Scientist: The target is a sequence from an actinomycete polyketide synthase: MLKPVLRVVEAGGRTVDDPTEEALHDLLSEMNLSHRFVILERLDLEPVDQHYMQVHLNDDLSYQVEYREGSADKHYQAHVPRLHEVFGPEESTAKVMMDWAHDRQGWREALPWTPMPFQ

The starting binder is an antibody Fv: VH: QVQLVQSGAEVKKPGSSVKVSCKASGYTFTTDKMSWVRQAPGQGLEYLGIIIPSNGETNYNEKFKGRVTITADKSTSTAYMELSSLRSEDTAVYYCAREADDGYPLGTEDPVWGQGTMVTVSS VL: DVVMTQSPLSLPVTLGQPASISCRSSQSLLDNNGFTSLYWFQQRPGQSPRRLIYKVSNRDSGVPDRFSGSGSGTDFTLKISRVEAEDVGVYYCMQSIQSPRTFGQGTKLEIK

Where do they meet?

Colleague: The antibody covers target strands bearing Tyr52, His56 and Arg68, and loops bearing Pro47, Asp73, Phe118 and Gln119. Binder residues are marked heavy or light, and numbered sequentially along each chain. All structures and binding outcomes here are computed, and none has been measured.

Scientist: Does heavy Tyr104Arg make the association less stable?

Colleague: No, it is predicted to become more stable, and this variant becomes the running best. In CDR-H3, the tyrosine rests against target Tyr52. Arginine keeps that contact and adds a hydrogen bond to the backbone of target Asp49, which may outweigh the cost of placing its positive charge near target Arg68.

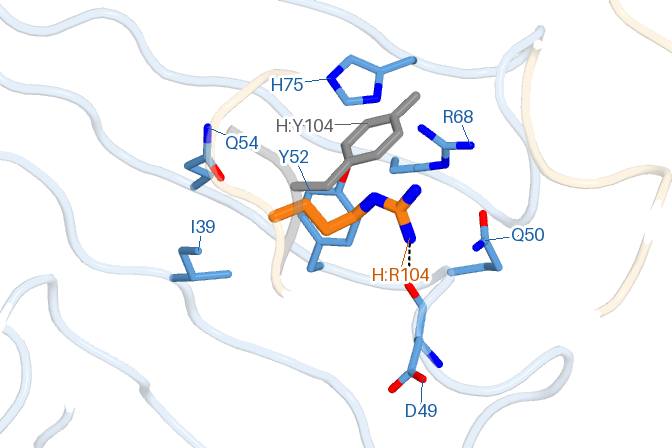
Heavy Tyr104Arg, with the old side chain gray, the new one orange, and target residues including Asp49, Tyr52 and Arg68 blue. Throughout, dashed lines are the polar contacts of just the one model drawn; a bond that most other predictions lack is treated as absent in the text.

Scientist: Does heavy Pro105Leu weaken the interaction?

Colleague: No, the modelled interaction is essentially unaffected, so proline stays. This CDR-H3 proline only grazes target Ile39 and Glu41. Leucine lies against target Phe37, Gln54 and His56, and its backbone hydrogen-bonds to Gln54. Its neighbours gain contacts too, but heavy Asp102 loses its backbone bond to target Gln54, so the changes may offset one another.

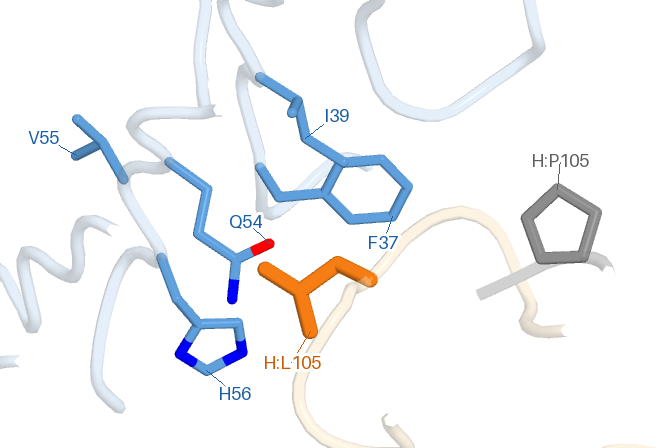
Heavy Pro105Leu near target Phe37, Gln54 and His56, with the old binder laid onto the new pose.

Scientist: Heavy Thr31Ser: good idea or bad for binding?

Colleague: Neither, really. Predicted binding holds steady, and threonine stays. Serine lacks threonine's methyl group, and this CDR-H1 position gives up contact with target Pro47 and a hydrogen bond to target Gln50. Its backbone bonds to target Arg68 and Ala72 survive and may matter more.

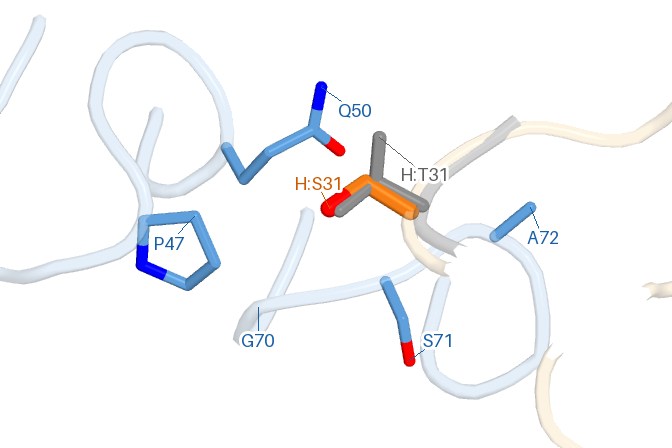
Heavy Thr31Ser beside target Pro47, Gln50 and Ala72.

Scientist: Does heavy Glu57Leu weaken binding?

Colleague: Yes, it is predicted to, so glutamate is retained. Either residue at this CDR-H2 position only brushes target Phe118, so the more hydrophobic side chain finds little to cover. Heavy Pro105 even gains contact with target Phe37. The contacts don't explain the decline.

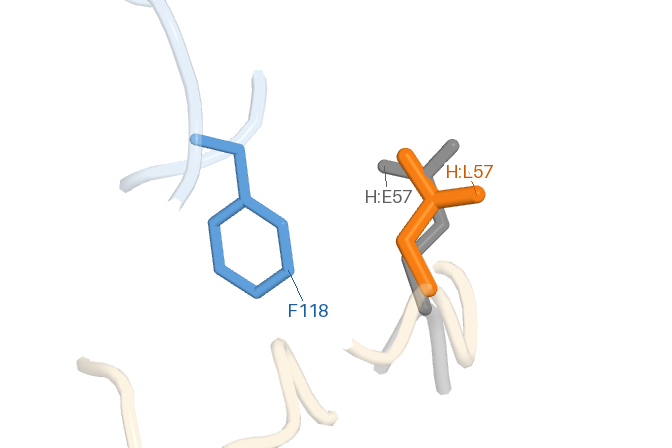
Heavy Glu57Leu beside target Phe118.

Scientist: Is light Gln98Lys a gain or a loss for binding?

Colleague: A predicted loss, and it is not carried forward. Both side chains in CDR-L3 scarcely reach target Gln119. Elsewhere, heavy Asn59 loses contact with that residue, and heavy Asp102 loses its backbone bond to target Gln54, so the effect may be indirect.

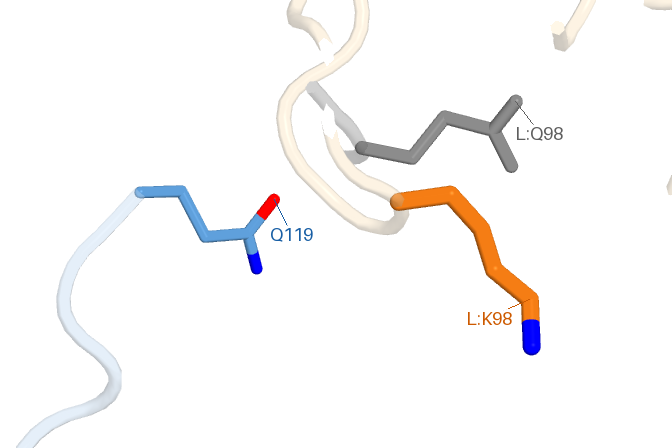
Light Gln98Lys beside target Gln119.

Scientist: Does light Arg101Tyr make the complex less stable?

Colleague: Yes, computed stability falls, and arginine stays. This CDR-L3 arginine hydrogen-bonds to the backbone of target Gln119, a role suited to its long reach and donor groups. The tyrosine variant cannot be placed reliably, so its contacts are unknown.

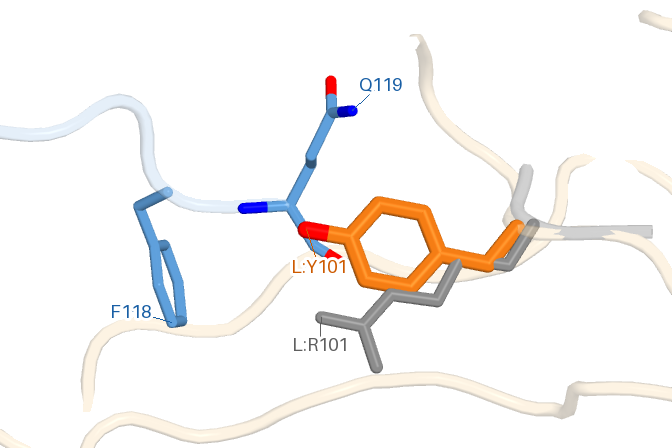
Light Arg101Tyr near target Phe118 and Gln119, with the variant laid onto the earlier design's pose.

Scientist: Does heavy Ile52Thr weaken the interaction with the target?

Colleague: Yes, the predicted interaction is far weaker, so isoleucine is kept. From CDR-H2, it sits against target Asp73 and Phe118. Smaller, more polar threonine would plausibly cover the aromatic ring less well, though there is no trustworthy structure of the variant to confirm that.

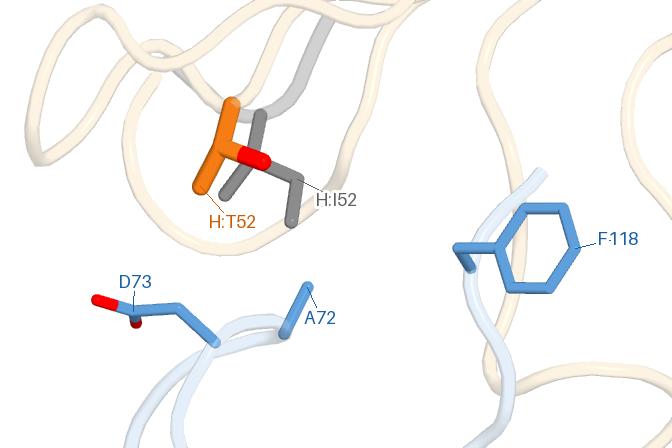
Heavy Ile52Thr with target Ala72, Asp73 and Phe118.

Scientist: What about heavy Gly103Asn, good idea or bad?

Colleague: Good idea: predicted affinity rises, and it joins heavy Arg104 in the running best. The CDR-H3 glycine only skims target Phe37, Ile39 and Gln54. Asparagine reaches target His75, and its backbone bonds to target Gln54 in place of heavy Asp102. Heavy Asp101 also settles against target Arg68, and heavy Pro105 and Leu106 against target Phe37. That suggests the whole loop seats differently once the flexible glycine is replaced.

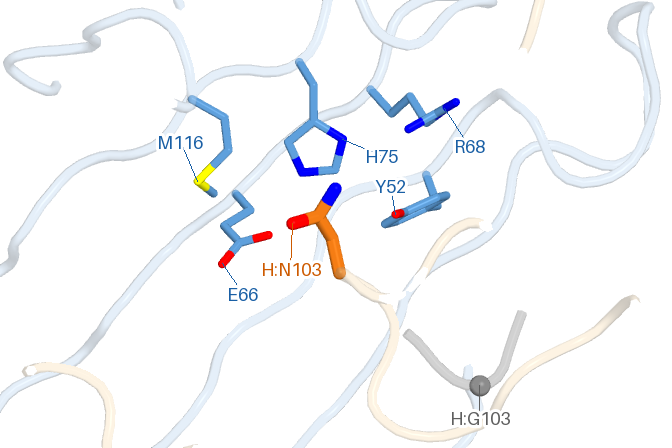
Heavy Gly103Asn near target Tyr52, Arg68 and His75, with the old binder laid onto the new pose.

Scientist: On that background, does heavy Pro105Leu weaken binding?

Colleague: No, it greatly strengthens predicted binding, and this becomes the running best. Proline here leans on target Phe37. Leucine also covers target Gln54 and His56, and makes a backbone hydrogen bond to Gln54, possibly through the amide hydrogen that proline lacks. Heavy Arg104 gains a salt bridge to target Asp49, although heavy Lys33 and light Ser99 lose contact with target Phe118 and Gln119, respectively.

The same substitution made little difference alongside heavy Gly103, so its benefit depends on heavy Asn103, perhaps because that residue positions the loop.

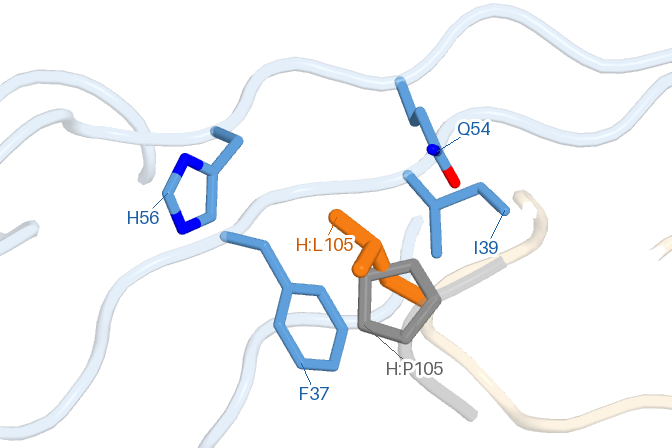
Heavy Pro105Leu among target Phe37, Ile39, Gln54 and His56.

Scientist: Does heavy Thr28Trp destabilize the association?

Colleague: No, modelled stability is about the same, and threonine stays. Both residues touch target Pro47 from CDR-H1, and the much larger ring finds no additional partner.

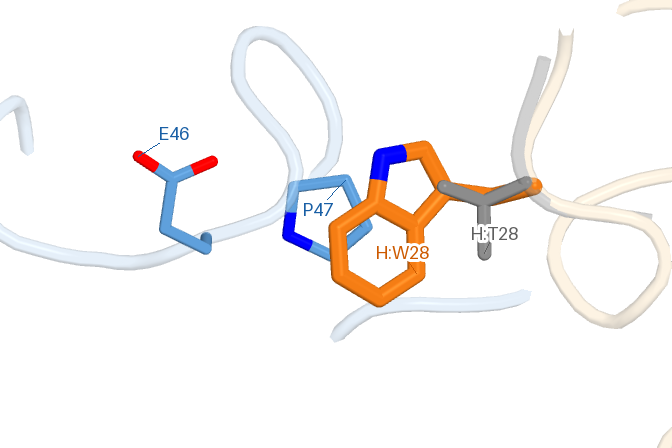
Heavy Thr28Trp beside target Glu46 and Pro47.

Scientist: Does heavy Leu105Asn loosen the interaction?

Colleague: Yes, it is predicted to weaken sharply, so leucine remains. Asparagine gives up the contacts with target Phe37, Gln54 and His56, and merely grazes target Ile39. Heavy Asn103 also loses its backbone bond to target Gln54 and its contact with target His75. Since the two side chains are similar in size, leucine's nonpolar surface probably helps hold this loop arrangement.

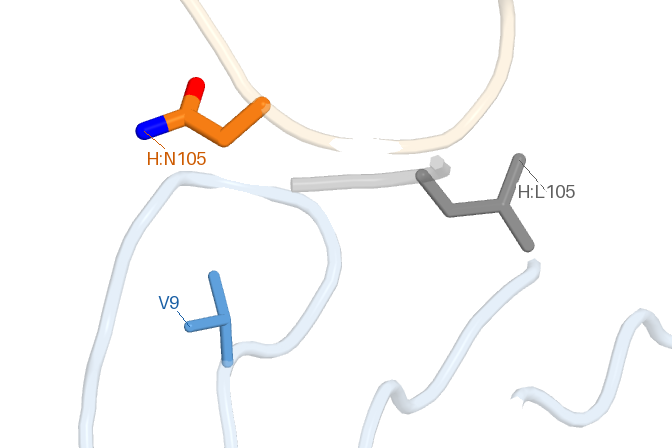
Heavy Leu105Asn with target Val9, the old binder laid onto the new pose.

Scientist: And heavy Leu105Asp, good or bad for binding?

Colleague: Bad; predicted binding drops, though less than with asparagine, and leucine again stays. Aspartate still lies against target Phe37, Gln54 and His56, and hydrogen-bonds to the latter two. However, the backbone bond to target Gln54 goes, as does the salt bridge from heavy Arg104 to target Asp49. The new bonds may not repay those losses and the cost of partly burying a charge.

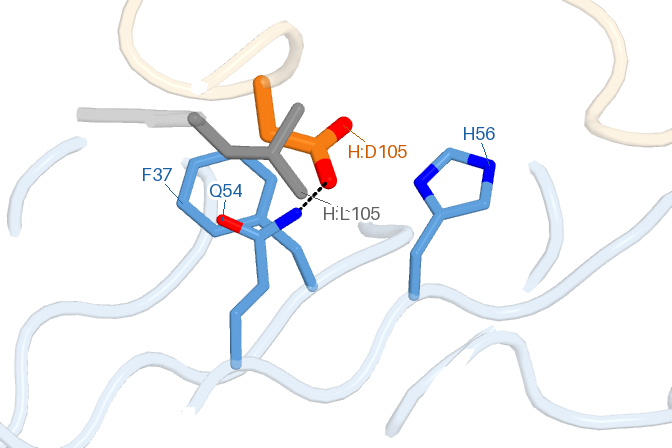
Heavy Leu105Asp with target Phe37, Gln54 and His56.

Scientist: Does heavy Arg104His weaken binding?

Colleague: Yes, by a large predicted margin, so arginine is kept. In the running best it forms salt bridges with target Glu41 and Asp49. Histidine, shorter and mostly neutral, makes neither, though it still touches target Tyr52 and its backbone bonds to target Gln54. Together with the starting tyrosine, this suggests that a ring cannot replace arginine's reach and charge.

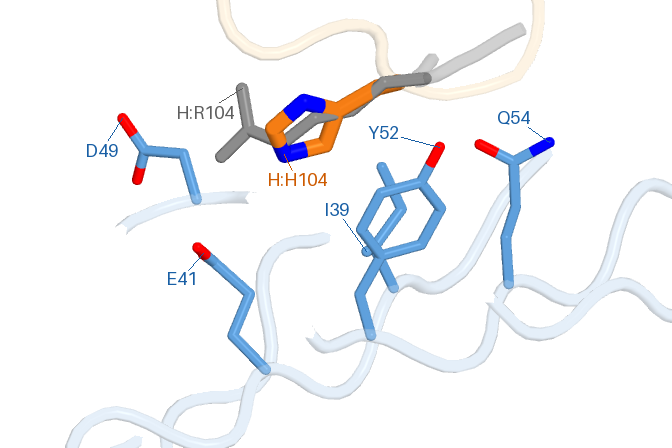
Heavy Arg104His among target Glu41, Asp49, Tyr52 and Gln54.

Scientist: Would you call heavy Asn59Met a gain or a loss?

Colleague: Seemingly a wash for predicted binding, so asparagine stays. From CDR-H2 it touches target Phe118 and Gln119, whereas methionine keeps only Phe118. Heavy Lys33 gains contact with that ring, while light Ile97 loses a backbone bond to target Gln119 and light Arg101 no longer packs against it. These shifts may balance out.

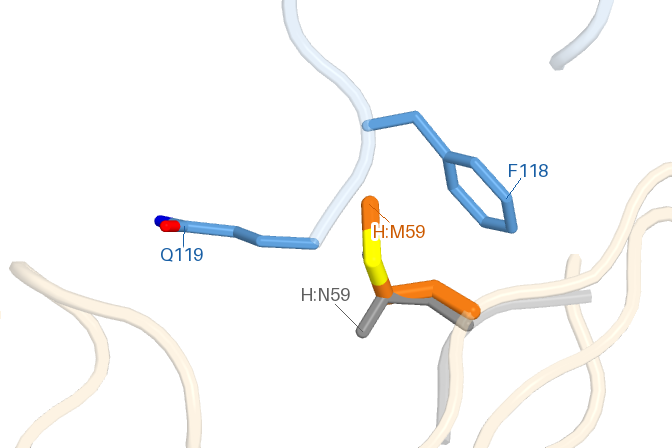
Heavy Asn59Met beside target Phe118 and Gln119.

Scientist: Which design is best overall?

Colleague: Heavy Gly103Asn+Tyr104Arg+Pro105Leu, predicted to bind far better than the start. Its sequence is: VH: QVQLVQSGAEVKKPGSSVKVSCKASGYTFTTDKMSWVRQAPGQGLEYLGIIIPSNGETNYNEKFKGRVTITADKSTSTAYMELSSLRSEDTAVYYCAREADDNRLLGTEDPVWGQGTMVTVSS VL: DVVMTQSPLSLPVTLGQPASISCRSSQSLLDNNGFTSLYWFQQRPGQSPRRLIYKVSNRDSGVPDRFSGSGSGTDFTLKISRVEAEDVGVYYCMQSIQSPRTFGQGTKLEIK

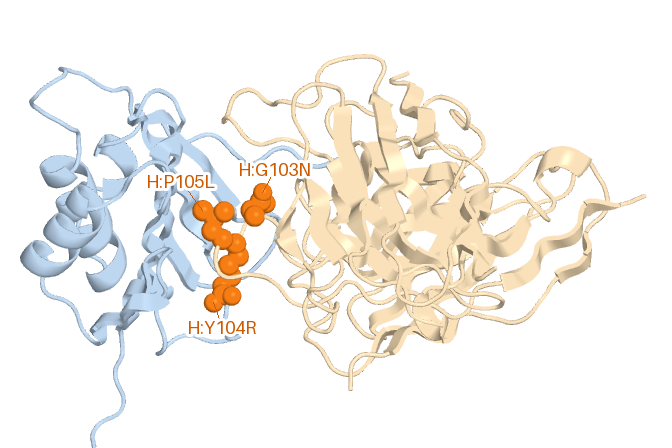
The final complex, target pale blue and binder pale orange, with the heavy Gly103Asn+Tyr104Arg+Pro105Leu side chains as orange spheres.

Scientist: So what does this target want from a binder?

Colleague: The predictions favor a CDR-H3 whose residues work together: heavy Asn103 against target His75, a long positive side chain at heavy 104 for target Glu41 and Asp49, and nonpolar heavy Leu105 over target Phe37 and His56, with backbone bonds to target Gln54. They also favor keeping hydrophobic heavy Ile52 against target Phe118, and the hydrogen-bond donor light Arg101 by target Gln119.

They argue against asparagine or aspartate at heavy 105, histidine at heavy 104, threonine at heavy 52 and tyrosine at light 101. Even the peripheral heavy Glu57Leu and light Gln98Lys carry a predicted cost, while the substitutions tried at heavy 28, 31 and 59 offer no clear benefit.